The surface that the binder covers on its target, a nucleotidyltransferase domain-containing protein, is a largely helical face with aromatic and aliphatic side chains at its centre and charged ones around the rim. The binder is a 91-residue miniprotein that lays its second and third helices across this face.

Target sequence: MTRDIQPLLRKIVEILVTEYQPERIILFGSRAYGESDRTSDIDLLILKETDKSFPKRWAEVCELTAEIVGTIPFSPLVITPAELEKRCAKGDQFFEEILTRGKVLYARRG

Starting binder sequence: EEEEEEEEEAASPLTLDDYIEMMKRFKRTLDRFFAYQGRYGGGGDAEDNLEEFAEILEEMFARRNKNPKVRKAAIKRLRRAFEEFIRRRRQ

Folding the sequences together gives this model.
């Protein structure tokens, strides 16, 4: 049972909302789908307007959350709204699974 | 002989092993991302992203570790880990 991560997820969301201001944060992967164990990644889809490269987005989020996350496996996938829309229009199964099976942790109003 | 102090800060940055693990997780996510993206749009996109990420990690580590000997050794190790990831991907 991996129940200890709920407080961690809440803190990660708080930091990102305050310091990064994403439009949406969705938990996906085994921790969202009920298949997790202690070694499972925290997989987050983070919807954010940005012109930075994919690796830079990942690193920025990791730096912002490093003190809270520590050694827990963490995989922040940052995608722009335009990129997500483009993938969904192509029927990208990876994103379709996230949007249908993921757990929304944060959504900006609107 | 003088004993080295364990003056690691409570808020100290990630260790070298932590950075290597971060690179592994990034690669795994890229593999999933590009596998779903489709059939073969652009060769090298995943490899380019992994290379850029490795460079970013080297810069992050260098910024937080000012000891030149520790920094140089750690960067070399990070670079080697990246090279191994690329080599395995091609095989």
């Amino acid at each position: 049972m991996t129940r200890d991560i709920q407080p961690l997820l809440r803190k990660i969301v708080e930091i990102l909302v305050t310091e990064y201001q994403p439009e949406r944060i969705i938990l996906f992967g085994s921790r969202a789908y009920g298949e997790s164990d202690r070694t499972s990644d925290i997989d987050l889809l983070i919807l954010k307007e940005t012109d930075k490269s994919f690796p830079k987005r990942w690193a920025e989020v990791c730096e912002l959350t490093a003190e809270i996350v520590g050694t827990i496996p963490f995989s922040p996938l940052v995608i722009t709204p335009a990129e997500l829309e483009k993938r969904c229009a192509k029927g990208d199964q990876f994103f379709e699974e996230i949007l249908t099976r993921g757990k929304v942790l944060y959504a900006r109003r609107g | 002989e003088e004993e080295e102090e364990e003056e690691e800060e409570a808020a100290s940055p990630l260790t070298l092993d932590d950075y290597i693990e971060m690179m592994k997780r990034f690669k795994r996510t890229l593999d999933r991302f590009f596998a779903y993206q489709g059939r073969y749009g652009g060769g090298g996109d995943a490899e380019d992203n992994l290379e850029e990420f490795a460079e970013i990690l080297e810069e992050m580590f260098a910024r937080r570790n000012k000891n030149p000997k520790v920094r140089k050794a750690a960067i070399k190790r990070l670079r080697r880990a990246f090279e191994e990831f690329i080599r395995r991907r091609r095989q």

At the outset, the second helix runs past the target's Phe54, Trp58 and Phe94, while the third crosses its Pro55 and reaches its Glu63. All structures and effects described here come from computation, and none has been measured experimentally. Every mutation is in the binder, and each design is made from, and compared with, the best design so far.

## Design 1: position 52

Glu52, which hydrogen bonds to the target's Ser53 and rests against its Pro55, is mutated to Thr. Predicted affinity decreases, and the starting design is retained. The mutant cannot be placed reliably on the target, so its contacts are unknown, but threonine may be too short to reach Ser53.

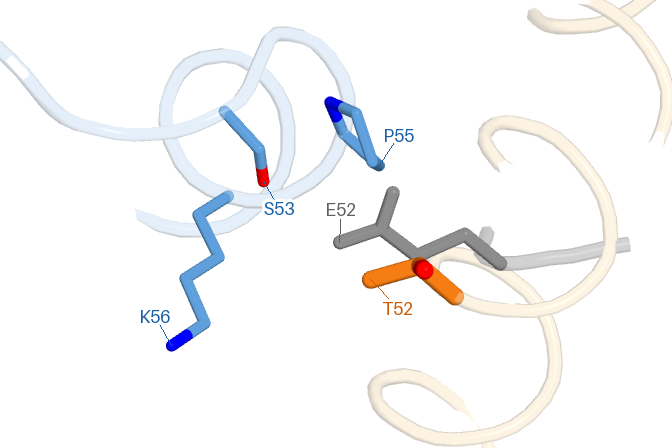
Glu52 to Thr near the target's Ser53, Pro55 and Lys56, with the old side chain in gray, the new one in orange and target residues in blue. Each close-up shows one of several predicted models, with close polar atoms joined by dashes; some don't hold up in repeat predictions, and the text doesn't count them.

## Design 2: positions 11, 32 and 56

The mutations are Ala11 to Arg, Arg32 to Phe and Ile56 to Met. Ala11 makes no lasting contact, whereas Arg32 lies against the target's Phe94 and Ile56 against its Pro55 and Lys56. This design is predicted to bind far worse and is discarded. No dependable binding arrangement emerges, and the loss cannot be traced to any one mutation.

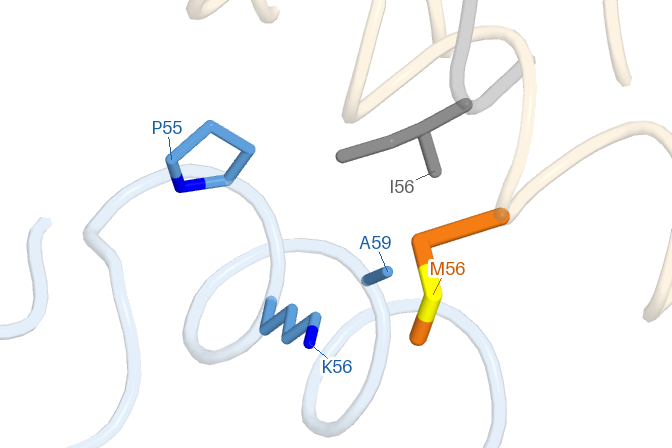
Ile56 to Met beside the target's Pro55, Lys56 and Ala59.

## Design 3: position 88

Arg88, on the fourth helix and without stable contact with the target, is mutated to Glu. Predicted affinity increases, making this the best design so far. Glu88 does not engage the target either, so contacts do not explain the gain. Reversing a charge in this arginine-rich helix might ease repulsion within the binder.

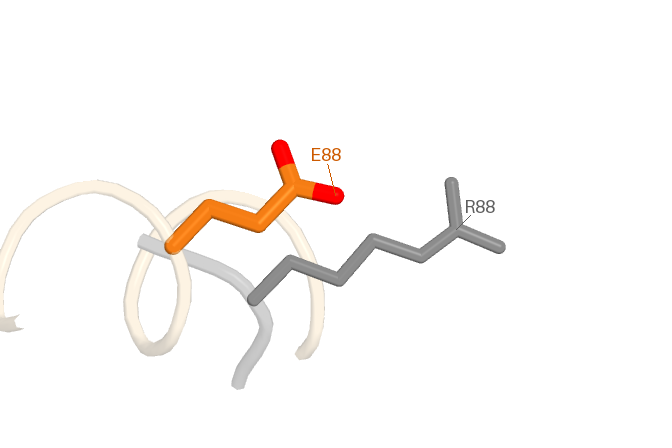
Arg88 to Glu, with no target residue near enough to be drawn.

## Design 4: positions 33, 49 and 58

This design combines Phe33 to Ala, Asn49 to Leu and Glu58 to Ile. Phe33 contacts the target's Ile79, Arg87 and Phe95 and forms a backbone hydrogen bond with Arg87. Asn49 touches the target's Pro55, and Glu58 lies outside the interface. The combination is predicted to bind better, and all three mutations are carried forward.

Ala33 keeps the hydrogen bond and sits against the target's Leu77, Phe94 and Phe95. Leu49 still meets Pro55, and Ile58 stays clear of the target. A methyl group may let the helix settle among the aromatic rings, and leucine suits the nonpolar face of proline, but their contributions cannot be separated.

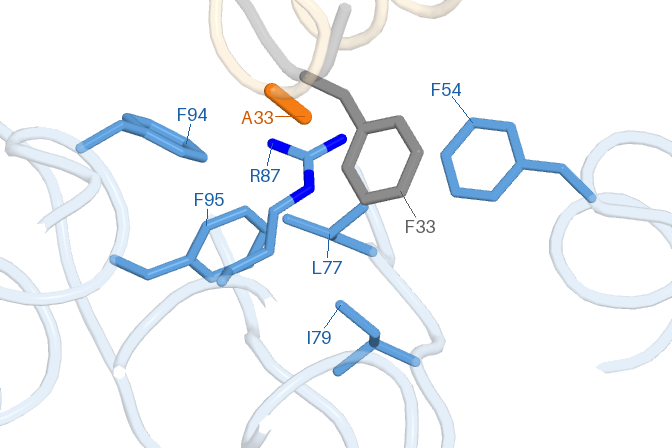
Phe33 to Ala among the target's Phe54, Leu77, Ile79, Arg87, Phe94 and Phe95.

## Design 5: position 65

Asn65, a loop residue with no persistent target contact, is mutated to Ile. Predicted affinity is essentially unchanged, and the mutation is not kept. Isoleucine also stays out of the interface, which probably explains why its greater hydrophobicity brings nothing.

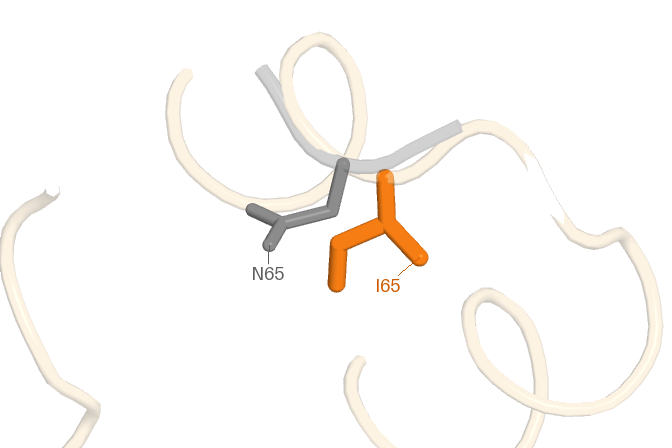
Asn65 to Ile, with no target residue close enough to appear.

## Design 6: positions 18, 29 and 52

Here the mutations are Asp18 to Ser, Thr29 to Phe and Glu52 to Phe. Asp18 grazes the target's Thr71, Thr29 fits against its Trp58 and Leu77, and Glu52 contacts its Ser53 and Pro55. Predicted affinity decreases sharply, and the design is rejected. The modelled complex is too uncertain to yield contacts. Phenylalanine may be too bulky at position 29, and at position 52 its side chain cannot hydrogen bond to Ser53; either could contribute.

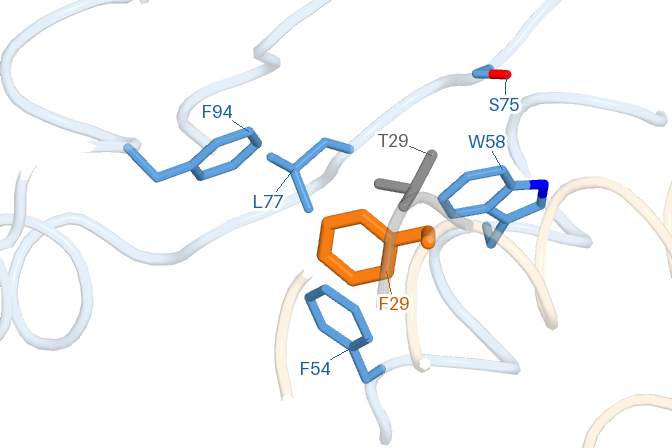
Thr29 to Phe near the target's Phe54, Trp58, Ser75, Leu77 and Phe94.

## Design 7: positions 9, 30 and 53

The next design carries Glu9 to Lys, Leu30 to Met and Phe53 to Leu. Glu9 is away from the interface, Leu30 touches the target's Phe54, and Phe53 spans its Pro55, Trp58 and Ala59. It is predicted to bind about equally well, so design 4 remains the best design so far.

Lys9 stays off the target, and Met30 still meets Phe54. Leu53 holds Pro55 and Trp58 but loses Ala59, while the binder's Arg25 gains contact with Trp58. These hydrophobic replacements seem to preserve most of the packing.

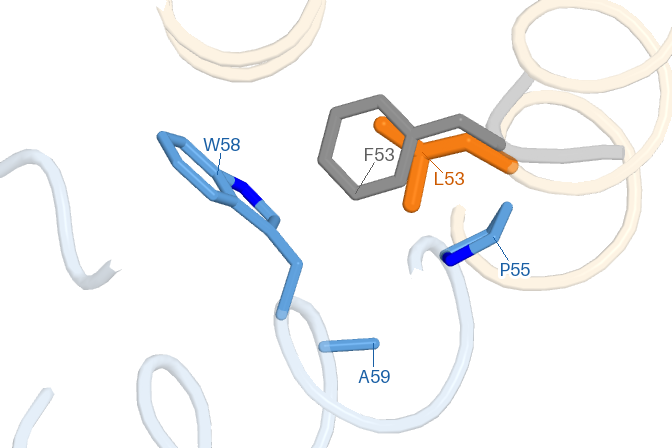
Phe53 to Leu against the target's Pro55, Trp58 and Ala59.

## Design 8: position 33

Ala33, which lies among the target's Leu77, Phe94 and Phe95 and hydrogen bonds through its backbone to Arg87, is mutated to Gln. The mutant is predicted to bind worse, so alanine stays. Gln33 touches only Leu77, and the hydrogen bond is gone. A longer, polar side chain probably fits this hydrophobic recess poorly and holds the backbone away from Arg87.

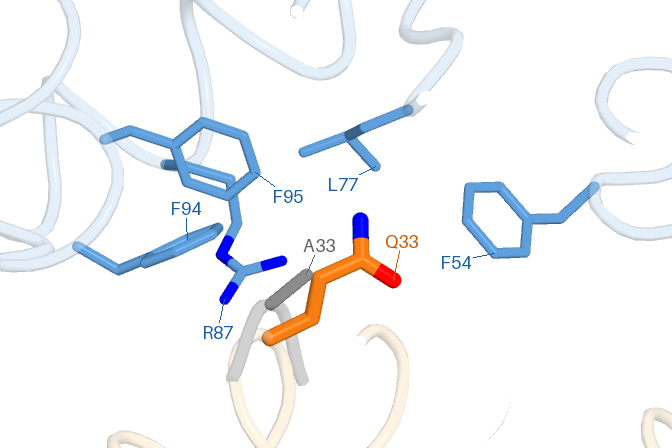
Ala33 to Gln among the target's Phe54, Leu77, Arg87, Phe94 and Phe95.

## Design 9: positions 26, 30 and 33

Phe26 to Tyr and Leu30 to Tyr are combined with Ala33 to Gln. Phe26 covers the target's Phe54, Pro55 and Trp58, Leu30 adjoins its Phe54, and Ala33 occupies the recess by its Phe94 and Phe95. A large decrease in predicted affinity follows, and none of the mutations is kept.

Tyr26 retains Pro55 and Trp58 but loses Phe54, and Tyr30 leaves the interface. Gln33 now meets Phe54 and Phe95, again without the hydrogen bond. Since the loss exceeds that from Gln33 alone, one or both tyrosines probably add to it, perhaps by bringing a hydroxyl into a nonpolar patch.

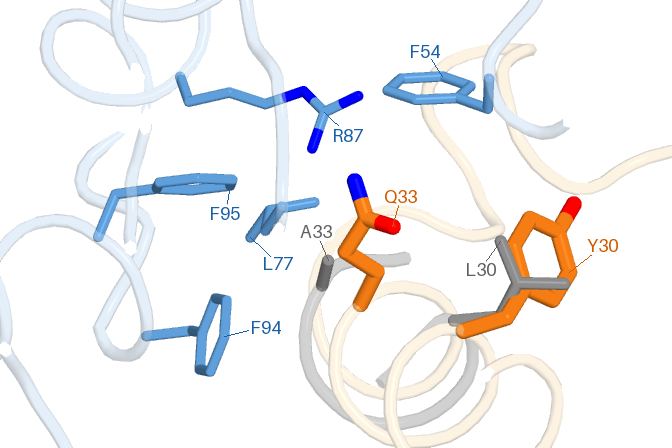
Ala33 to Gln and Leu30 to Tyr near the target's Phe54, Leu77, Arg87, Phe94 and Phe95.

## Design 10: positions 18, 32 and 52

This design introduces Asp18 to Thr, Arg32 to Val and Glu52 to Thr. Asp18 brushes the target's Thr71, Arg32 forms a salt bridge with its Asp43 and leans on its Phe94, and Glu52 contacts its Ser53 and Pro55. Predicted affinity decreases, and the design is set aside.

The binder shifts on the target. Val32 keeps Phe94 and Thr52 keeps Pro55, but the salt bridge and the Ser53 hydrogen bond disappear, Thr18 makes no contact, and Ala33 loses Phe94. The binder's Leu14 now reaches the target's Ala66, and its Arg25 pairs with the target's Asp41, apparently without compensating. Design 1 suggests that Thr52 accounts for at least some of the loss.

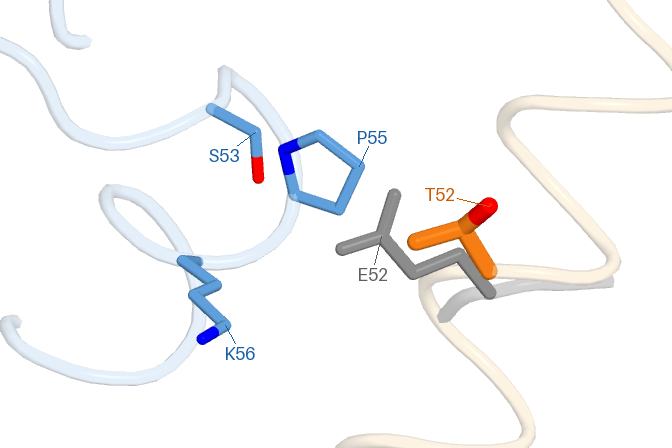
Glu52 to Thr beside the target's Ser53, Pro55 and Lys56.

## Design 11: positions 9, 26 and 63

The mutations are Glu9 to Gln, Phe26 to Met and Arg63 to His. Glu9 has no target partner, Phe26 lies across the target's Phe54, Pro55 and Trp58, and Arg63 forms a salt bridge with the target's Glu63. The result is predicted to bind much worse and is dropped.

Met26 reaches only Trp58, and neither His63 nor Gln9 engages the target. The binder's Met22 and Leu57 gain contact with Trp58 and its Phe53 with Phe54, while its Thr29 loses Trp58. This rearrangement probably fails to make up for the missing ring, the lost salt bridge or both.

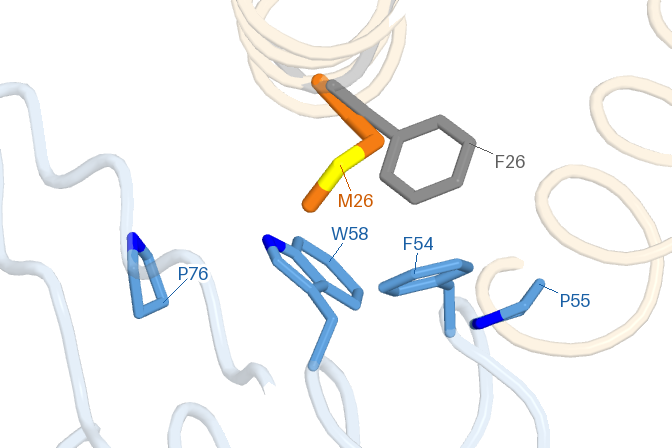
Phe26 to Met near the target's Phe54, Pro55, Trp58 and Pro76.

## Design 12: positions 1, 18 and 56

Glu1 to Ser, Asp18 to His and Ile56 to Leu are made together. Glu1 is outside the interface, Asp18 skims the target's Thr71, and Ile56 rests on its Pro55 and Lys56. Predicted affinity increases, and this becomes the best design so far.

Ser1 remains uninvolved, and His18 lightly touches the target's Gly70 and Thr71. Leu56 keeps the earlier contacts and adds the target's Ala59, which the binder's Met60 now also reaches. Leucine branches farther from the backbone than isoleucine and favors helices, so it may fit more closely here, although no design tests it alone.

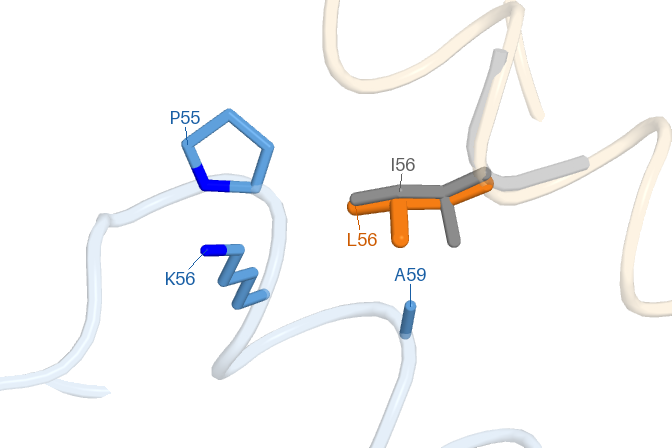
Ile56 to Leu against the target's Pro55, Lys56 and Ala59.

## Design 13: positions 33, 34 and 60

This design carries Ala33 to Phe, Phe34 to Trp and Met60 to Tyr. Ala33 hydrogen bonds to the target's Arg87 and touches its Phe94 and Phe95, Phe34 contacts its Phe54 and Arg87, and Met60 lies along its Ala59 and Glu63. Predicted affinity decreases steeply, so the mutations are abandoned.

Phe33 keeps the hydrogen bond and meets Arg87 and Phe95, but not Phe94. Trp34 loses its hold on the target, and Tyr60 retains only Glu63. Each replacement is larger, so crowding is plausible, though no single position can be blamed.

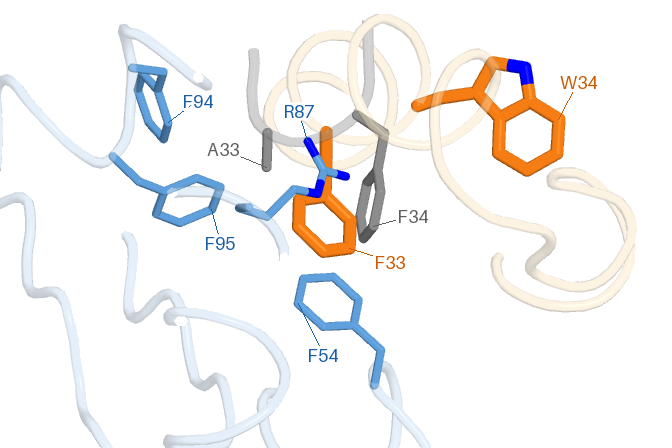
Ala33 to Phe and Phe34 to Trp near the target's Phe54, Arg87, Phe94 and Phe95.

## Design 14: position 37

Gln37, in marginal contact with the target's Arg87, is mutated to Glu. There is no appreciable change in predicted affinity, and glutamine is retained. Glu37 does lie against Arg87 and forms salt bridges with it and the target's Lys90. At the rim, such pairs may only just repay the cost of displacing water from their charges.

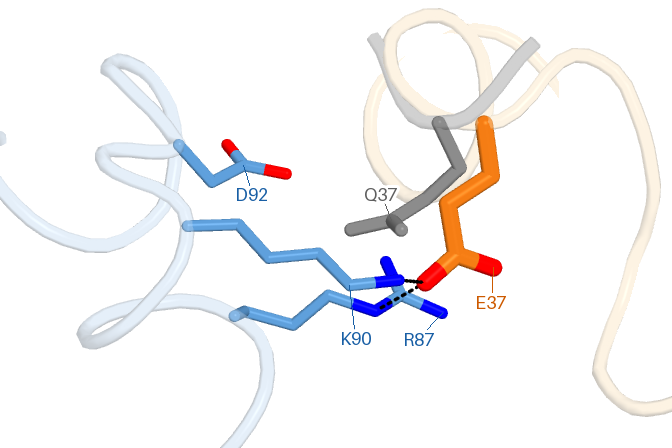
Gln37 to Glu beside the target's Arg87, Lys90 and Asp92.

## Design 15: position 14

Leu14, which only grazes the target's Thr71, is mutated to Asp. The design is predicted to bind much as before and is not adopted. Asp14 makes no lasting contact, while the binder's His18 settles against Thr71 and its Arg64 pairs with the target's Glu67. Position 14 seems too peripheral to matter much.

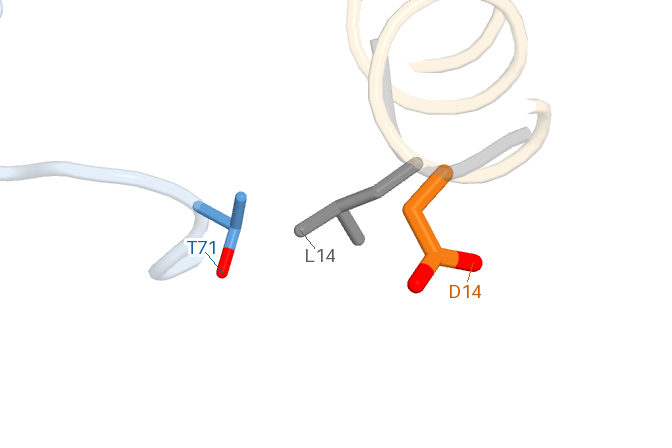
Leu14 to Asp near the target's Thr71.

## Design 16: positions 25, 26 and 56

The mutations are Arg25 to Ala, Phe26 to Trp and Leu56 to Ile. Arg25 lies against the target's Asp41 and Pro73, Phe26 against its Phe54, Pro55 and Trp58, and Leu56 against its Pro55, Lys56 and Ala59. This design is predicted to bind far worse and is not kept.

Ala25 trades the arginine's contacts for a backbone hydrogen bond to the target's Ser75, Trp26 keeps the same partners, and Ile56 loses Ala59. The binder's Thr29 also hydrogen bonds to Ser75 and its Arg32 pairs with the target's Asp43, but its Leu30 loses Phe54. Lost packing may outweigh the new polar contacts, with the larger ring perhaps displacing Leu30.

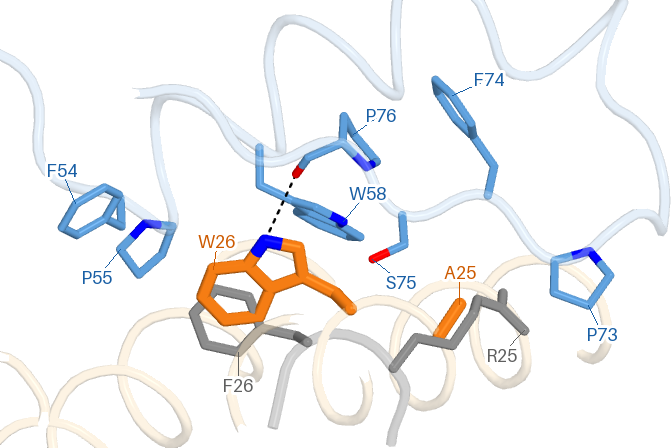
Phe26 to Trp and Arg25 to Ala near the target's Phe54, Pro55, Trp58, Pro73, Phe74, Ser75 and Pro76.

## The resulting binder

Design 12 is the best overall. It has a confidently modelled interface and is predicted to bind far better than the starting design. It carries Glu1 to Ser, Asp18 to His, Phe33 to Ala, Asn49 to Leu, Ile56 to Leu, Glu58 to Ile and Arg88 to Glu.

Final binder sequence: SEEEEEEEEAASPLTLDHYIEMMKRFKRTLDRAFAYQGRYGGGGDAEDLLEEFAELLIEMFARRNKNPKVRKAAIKRLRRAFEEFIRERRQ

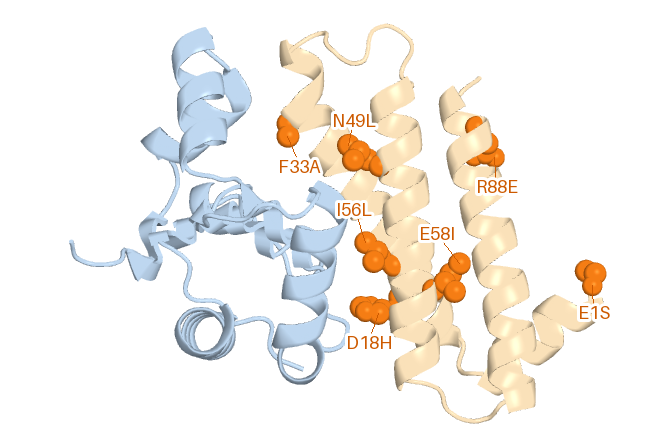
The final complex, with the target in pale blue, the binder in pale orange and side chains that differ from the start as orange spheres.

The predictions favor a closely fitted hydrophobic cover over the target's Phe54, Pro55, Trp58 and Ala59. The binder supplies it with Phe26, Leu30, Phe34, Leu49, Phe53, Leu56 and Met60, alongside the compact Thr29. Every design replacing Phe26 is predicted to bind far worse, although each also carries other mutations, whereas Met30 and Leu53 are tolerated together. Position 33 appears best served by alanine, which fits beside the target's Phe94 and Phe95 while its backbone hydrogen bonds to Arg87.

Around this core, the predictions favor keeping the binder's Glu52 for its hydrogen bond to the target's Ser53. Less directly, they support the binder's Arg25 and Arg63, which meet the target's Asp41 and Glu63, and its Arg32 against the target's Phe94. They argue against threonine at position 52 and glutamine at position 33 and, more tentatively, against larger aromatic side chains in the core. Extra salt bridges from position 37 bring no predicted benefit.